# Substitutions in a minibinder against AP complex subunit sigma

The target was AP complex subunit sigma from Mesangiospermae.

Target sequence: MIHFVLLISRQGKVRLTKWYSPYAQKERTKVVRELSGMILSRGPKLCNFVEWRGFKVVYKRYASLYFCMCVNQDDNELEILEIIHHFVEILDRYFGSVCELDLIFNFHKAYYILDEILIAGELQESSKKAVARLIAAQDALVEAAKEQANSVSYMISQATK

Starting minibinder sequence: RSKKEKIEALLEAFLLQAKNIIKEIKERLKIREEFIKIQEENPGKAGNFELHITPADIIEEGLKLLKKIFKNFISQVKNL

Folding the sequences together gives this model.
């Protein structure tokens, strides 16, 4: 069971939280502060999980963002890393890249995608089919957007080359 | 094709890009407000989220984009 999801910038700013287990607001603030400090201080050669308060926090860095999921000690960290990778893969396809700009400008989509993958902290068995449908729907939107080719993000990408 | 005409074309392209970035910032602020309203009207199905993206975050990222296109404009003018 996933108790919560946390996305932290490399600079220590929290960008997304989703809580699946009951935590009081005071506890939520303390959890985020402690995990941010712990995860950000770890070297790149350390394993992708850390023990915290009898839980296991599985994390992976993608570009400037750390994707963290808190699970039970007996949960398989490799399965959780697959869930993290799956979430990032969908974000990457939906945004074109997974960077802090895309998360800030499209945070609502990140929450909707996370809710398609996880219900009550459990991976959905149909999530692979839902992902395929989201990707297919996005492909249709991308084709429509190519006709306009005037999106600020696209134009800026072309201007910075 | 005078150098003056090339500079004027680059300036026009830059101003259009800047206008589009400002428009995008405004749209993202509007989307943020709509998202808050939806969440207030549909509290907690499964799990709870917390909104950490502020209007200042959106504006700051937009300003970084503006700085980037301005630097690109200056570089293009220098290469004429």
């Amino acid at each position: 069971m996933i108790h919560f999801v946390l996305l932290i910038s490399r600079q220590g700013k929290v960008r997304l939280t989703k809580w699946y287990s009951p935590y009081a607001q005071k506890e939520r603030t303390k959890v985020v502060r402690e995990l941010s400090g712990m995860i950000l201080s770890r070297g790149p050669k350390l394993c992708n999980f850390v023990e915290w308060r009898g839980f296991k926090v599985v994390y992976k860095r993608y570009a400037s963002l750390y994707f963290c999921m808190c699970v039970n000690q007996d949960d398989n960290e490799l399965e959780i890393l697959e869930i993290i990778h799956h979430f990032v893969e969908i974000l990457d396809r939906y945004f074109g890249s997974v960077c802090e700009l895309d998360l800030i400008f499209n945070f609502h989509k990140a929450y909707y995608i996370l809710d398609e993958i996880l219900i009550a902290g459990e991976l959905q068995e149909s999530s692979k089919k839902a992902v395929a449908r989201l990707i297919a729907a996005q492909d249709a939107l991308v084709e429509a957007a190519k006709e306009q080719a005037n999106s600020v993000s696209y134009m800026i990408s072309q201007a910075t080359k | 094709r005078s150098k003056k005409e090339k500079i004027e074309a680059l300036l026009e392209a830059f101003l259009l890009q800047a206008k589009n970035i400002i428009k995008e910032i405004k749209e993202r602020l509007k989307i943020r407000e709509e998202f808050i309203k939806i969440q207030e009207e549909n509290p907690g199905k499964a799990g709870n989220f917390e909104l950490h993206i502020t209007p200042a975050d959106i504006i700051e990222e937009g300003l970084k984009l503006l700085k980037k296109i301005f630097k690109n404009f200056i570089s293009q003018v220098k290469n004429l």

All structures and changes in binding described here were computed, and none was checked by experiment.

## N48S

Binder loop residue N48 lay against target W19 and R28 and shared a backbone hydrogen bond with W19. N48S was favored by the calculation and carried forward. Serine kept the backbone bond and hydrogen-bonded to target R28. The binder shifted, bringing its first helix against target I156 and A159, so the gain may have arisen partly outside the loop.

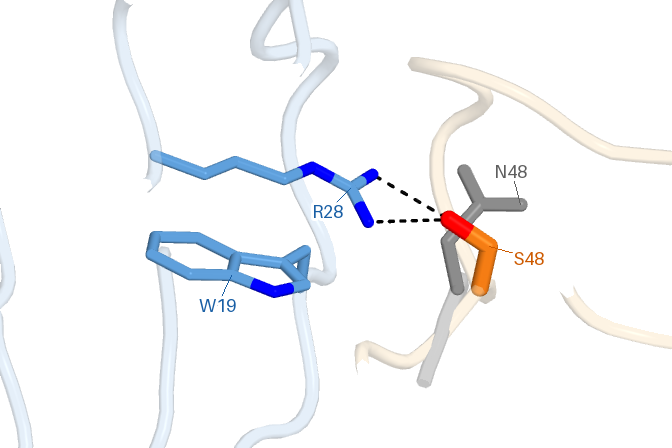
N48S beside target W19 and R28, with the old side chain in gray, the new one in orange and target residues in blue. In every panel, a dashed line is a polar contact in that particular model; the discussion ignores those that don't recur across predictions.

## Q39E

Q39, in the binder's first helix, had no persistent contact with the target. Q39E was expected to leave affinity essentially unchanged and was not retained. Glutamate also found no lasting partner, which probably explains why the added charge mattered little.

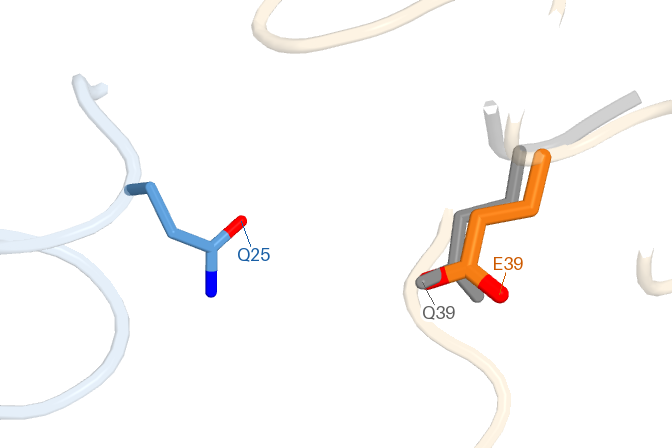
Q39E, shown with target Q25.

## E12P, A46L, F49W and E50I

This mutant combined E12P in the first helix with A46L, F49W and E50I in the loop. E12 had touched target M155, A46 target S21, and F49 target K18 and Y111, while E50 made a backbone hydrogen bond with target T17. The calculation strongly disfavored the combination, and it was dropped. No reliable complex was obtained. Proline may have disturbed the helix, or the larger hydrophobic groups may have crowded the loop, but no substitution could be singled out.

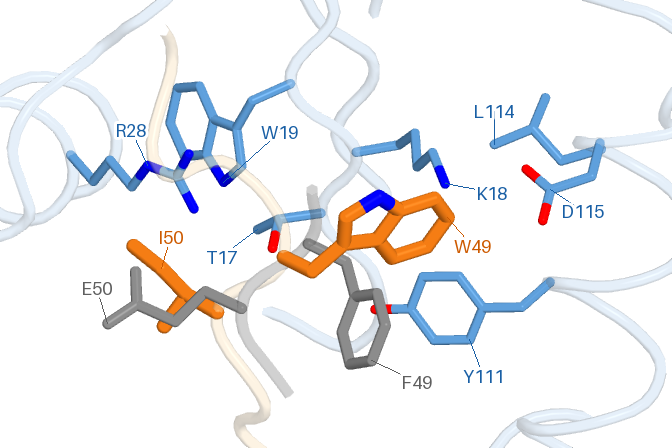
E50I and F49W superimposed on the earlier complex, with target residues including T17, K18, W19 and Y111.

## E24P

Binder E24 rested against target F105 from within the first helix. E24P was expected to reduce affinity and was discarded. The mutant could not be placed on the target with confidence. Proline lacks the amide hydrogen needed for helical hydrogen bonding, making a distorted helix a plausible cause.

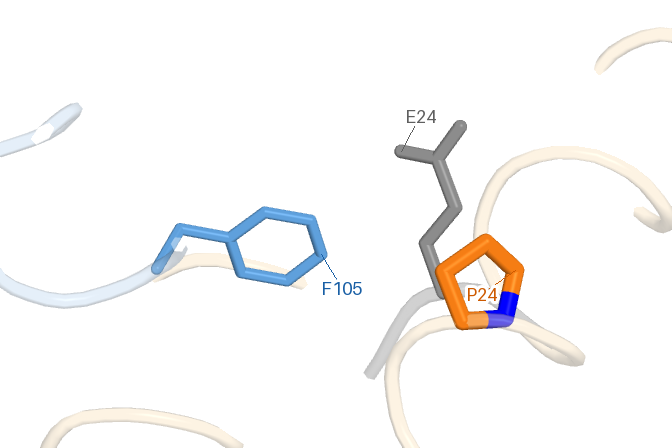
E24P beside target F105.

## H52Y

In the binder loop, H52 contacted target V14 and T17. H52Y was disfavored by the calculation and set aside. Its binding geometry remained uncertain, although the larger tyrosine ring may have fitted poorly beside the target strand.

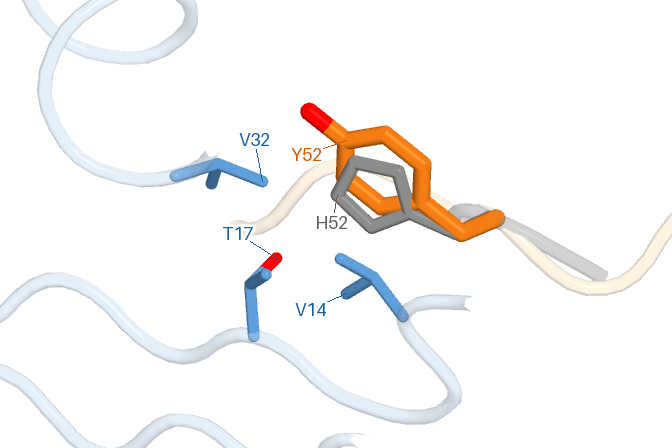
H52Y with target V14, T17 and V32.

## F49G

The ring of binder loop residue F49 lay against target K18 and Y111. F49G was expected to enhance affinity and joined N48S in the best design so far. Glycine only grazed Y111, but the binder moved and its loop gained hydrogen bonds, linking G47 to target D115, S48 to target K18 and E50 to target T17. The first helix lost its contacts with target I156 and A159. A more flexible backbone may have let the loop trade ring packing for polar interactions.

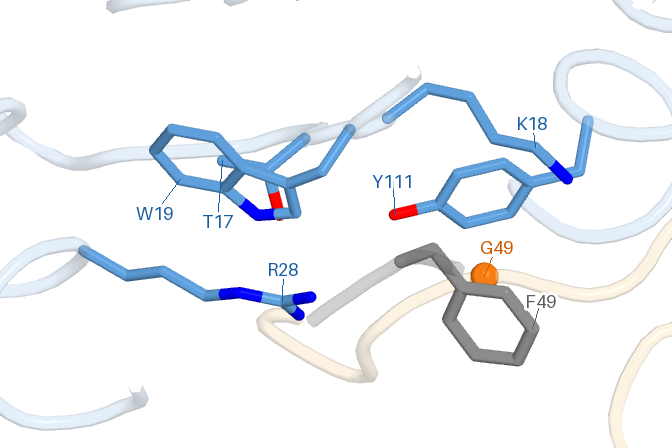
F49G with target T17, K18, W19, R28 and Y111.

## R28N

Binder R28, in the first helix, leaned on target F105 and hydrogen-bonded to its backbone and to target N106. A large reduction in affinity was expected for R28N, and the mutant was rejected. Asparagine still touched F105 but made neither hydrogen bond, probably because it was too short to reach in this arrangement of the complex.

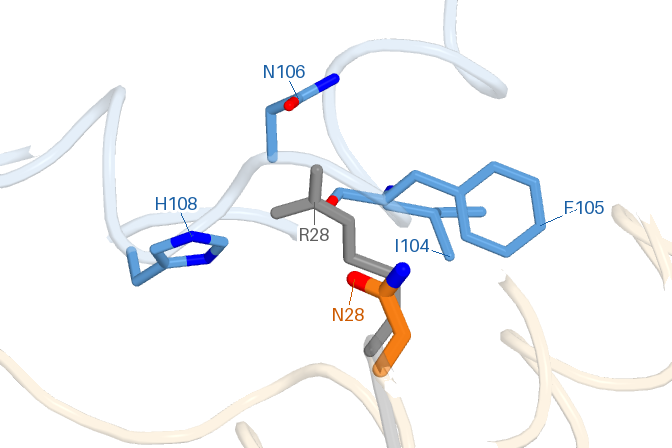
R28N with target I104, F105, N106 and H108, the earlier binder superimposed on the new complex.

## L65Y

L65, in the binder's second helix, made a hydrophobic contact with target L101. The calculation strongly disfavored L65Y, leaving the best design so far unchanged. No dependable bound structure emerged. The bulky ring may have lacked room among the neighboring side chains of this design.

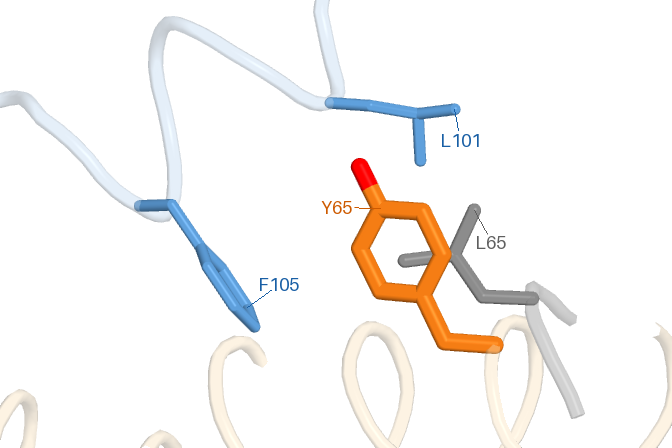
L65Y beside target L101 and F105.

## R32Y, E61A, L65K and L80I

R32Y, E61A, L65K and L80I were introduced together. R32 in the first helix had touched target F107. In the second helix, E61 had touched target L101 and I104, and L65 target L101, while terminal L80 had no stable partner. The mutant was expected to reduce affinity greatly and was not kept.

Y32 stayed on target F107, A61 met target I104 and F105, and K65 met F105. Binder D57 lost its salt bridge to target K13. Placing a charged lysine against a hydrophobic patch may have been costly, but its effect was not isolated.

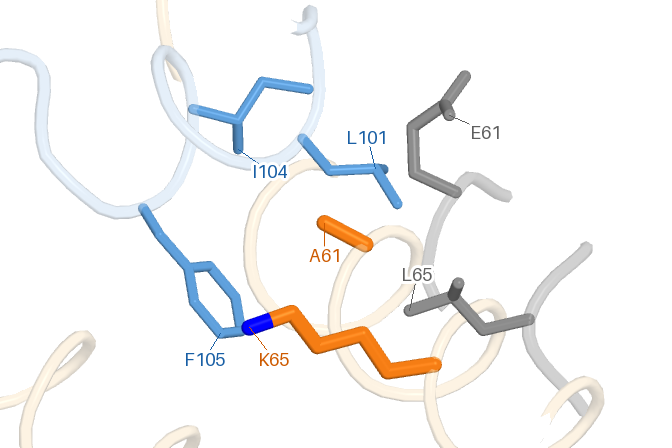
E61A and L65K with target L101, I104 and F105.

## S48Y

Binder loop residue S48 was joined to target K18 by a backbone hydrogen bond. S48Y was disfavored by the calculation, so serine remained. Tyrosine preserved the bond, and the contacts did not explain the result. Together with N48S, it suggested a preference for a small side chain here.

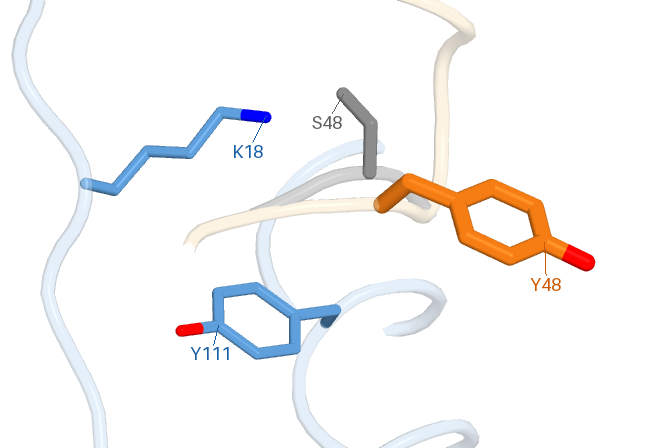
S48Y with target K18 and Y111.

## R28N, G49F, D57E and E61A

This mutant combined R28N in the first helix, G49F in the loop, and D57E and E61A in the second helix. Binder R28 had hydrogen-bonded to target F105 and N106, and G49 had brushed target Y111. D57 had formed salt bridges with target K13 and R15, and E61 had rested on target L101 and I104. The calculation favored the set, and all four substitutions were carried forward.

The binder settled into a new position, where N28 hydrogen-bonded to the backbone of target F105. The restored F49 met target Y111, E57 paired with target R15, and A61 contacted target L101, I104 and F105. Binder I25, F35 and G44 gained contacts with target F105, Y112 and Y23, respectively, while the loop hydrogen bonds acquired with F49G were lost.

Because R28N alone had been strongly disfavored, the accompanying substitutions apparently compensated for it. A small, uncharged residue at position 61 might have let the helices sit closer to the hydrophobic patch, although E61A had also appeared in a disfavored combination and was never tested alone.

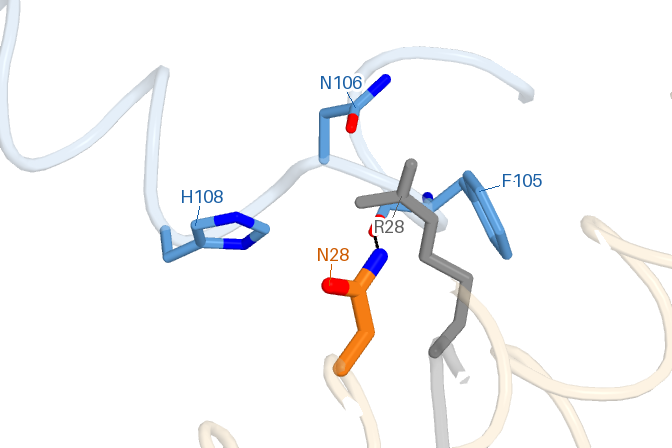
R28N with target F105, N106 and H108.

## L65Y alongside N28, F49, E57 and A61

Binder L65 now touched target F105 as well as L101. In this background, L65Y was expected to enhance affinity, and the mutant became the best design so far. Tyrosine kept both contacts and added a hydrogen bond to target D102. Binder I53 also gained contact with target R15, while A61 lost target I104.

A ring tipped with a hydroxyl suits a hydrophobic patch with an acidic edge. The contrast with the earlier L65Y mutant suggested that the intervening substitutions, perhaps E61A one helical turn away, had made room for it.

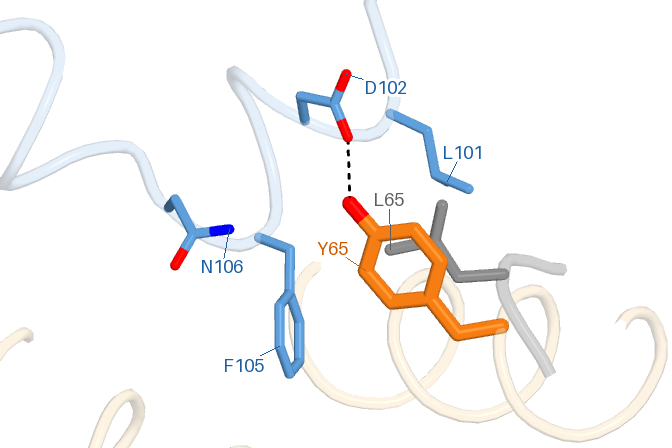
L65Y with target L101, D102, F105 and N106.

## E57R

E57, in the binder's second helix, formed a salt bridge with target R15. E57R was strongly disfavored by the calculation and discarded. The complex could not be modelled reliably. Reversing the charge probably replaced attraction with repulsion from target R15 and nearby K13.

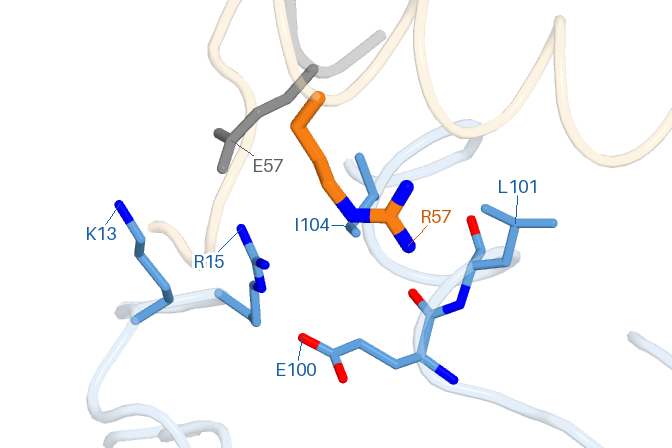
E57R superimposed on the earlier complex, with target K13, R15, E100, L101 and I104.

## R1N

At the binder's N terminus, R1 touched target Q158 and hydrogen-bonded to its backbone. The calculation was indifferent to R1N, and arginine was retained. Asparagine made no lasting target contact, suggesting that the interactions of this terminal residue contributed little.

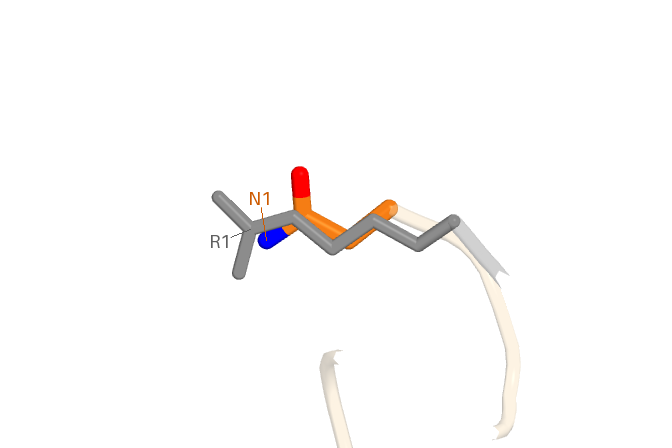
R1N, with the earlier binder superimposed on the new complex and no target residue near enough to be drawn.

## A9V

Binder A9, in the first helix, sat against target A159. No appreciable change in affinity was expected from A9V, which was not adopted. Valine reached target M155 as well as A159. Elsewhere, binder N20 gained a hydrogen bond to target Q148, and K6 lost contact with target T160. These changes may have been minor or may have offset each other.

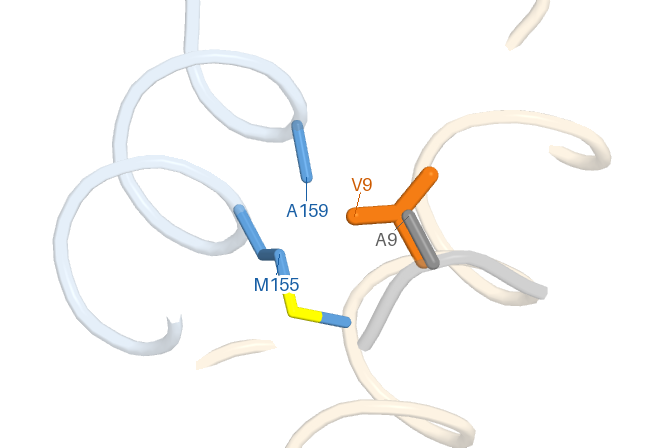
A9V beside target M155 and A159.

## G62M

G62, in the binder's second helix, made only glancing contact with target F105. G62M was expected to reduce affinity substantially, so glycine stayed. Methionine engaged F105 just as weakly. Although binder A61 gained contact with target I104, I58 lost target F105, I31 lost target F107 and K6 lost target T160. The added bulk probably disturbed neighboring packing without supplying a useful contact of its own.

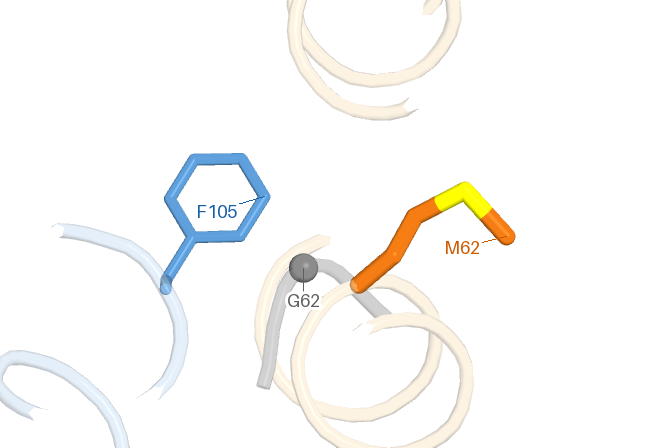
G62M beside target F105, with the earlier binder superimposed on the new complex.

## I58R

From the second helix, binder I58 nestled against target F105 and F107. The calculation strongly disfavored I58R, and isoleucine was kept. Arginine touched both residues and hydrogen-bonded to the F105 backbone, but the binder shifted. Despite some new contacts elsewhere, binder N28 lost its own bond to that backbone, and I31 lost target F107. A long, charged side chain probably suited this aromatic surface poorly and may have displaced N28.

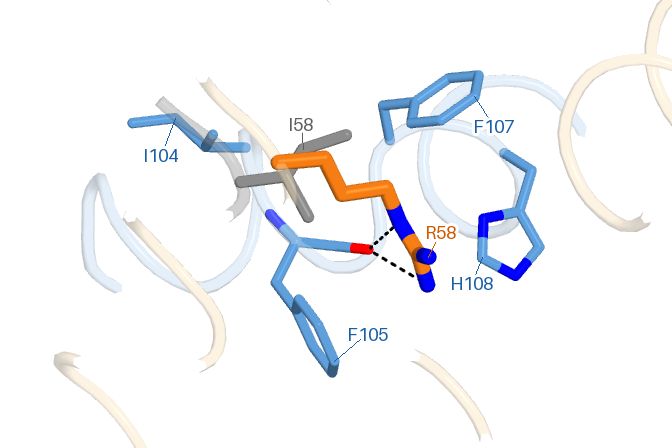
I58R with target I104, F105, F107 and H108.

## R28N, N48S, D57E, E61A and L65Y together

The best design overall carried R28N, N48S, D57E, E61A and L65Y, with position 49 returned to phenylalanine. Together, these substitutions were expected to enhance affinity greatly over the starting design, and the interface was predicted with confidence.

Final minibinder sequence: RSKKEKIEALLEAFLLQAKNIIKEIKENLKIREEFIKIQEENPGKAGSFELHITPAEIIEAGLKYLKKIFKNFISQVKNL

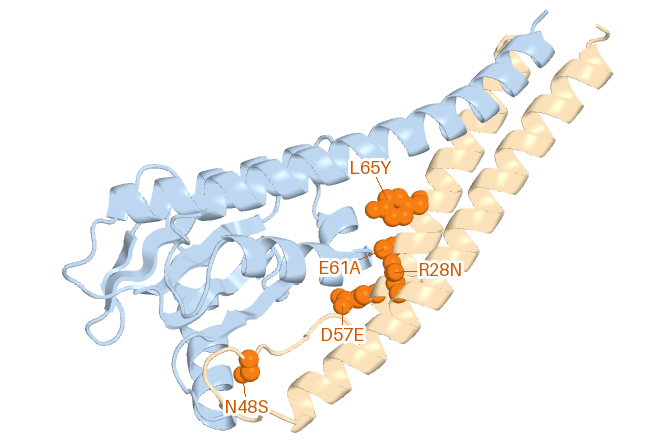
The whole final complex, with the target in pale blue, the binder in pale orange and side chains that differ from the start as orange spheres.

The predictions favored a binder that covered the hydrophobic patch formed by target L101, I104, F105 and F107 with closely fitted side chains. On the binder, this meant a nonpolar residue at position 58, small residues at 61 and 62, and tyrosine at 65 reaching target D102. Binder I25, I31, F35, L51 and I53 extended this coverage but were not varied. Binder position 28 was best served by a residue able to hydrogen-bond to the backbone of target F105. Both N28 and Y65 depended on the surrounding sequence, each having been strongly disfavored in an earlier background.

Beyond that patch, the predictions favored an acidic residue at binder position 57, opposite target R15. In the binder loop running along target T17 to W19, they preferred serine at 48 and histidine over tyrosine at 52, while position 49 accepted glycine or phenylalanine according to context. The substitutions tested at binder positions 1, 9 and 39 made little difference. The predictions argued against proline within the first helix, positive charge at 57 or 58, and bulky side chains at 48 or 62.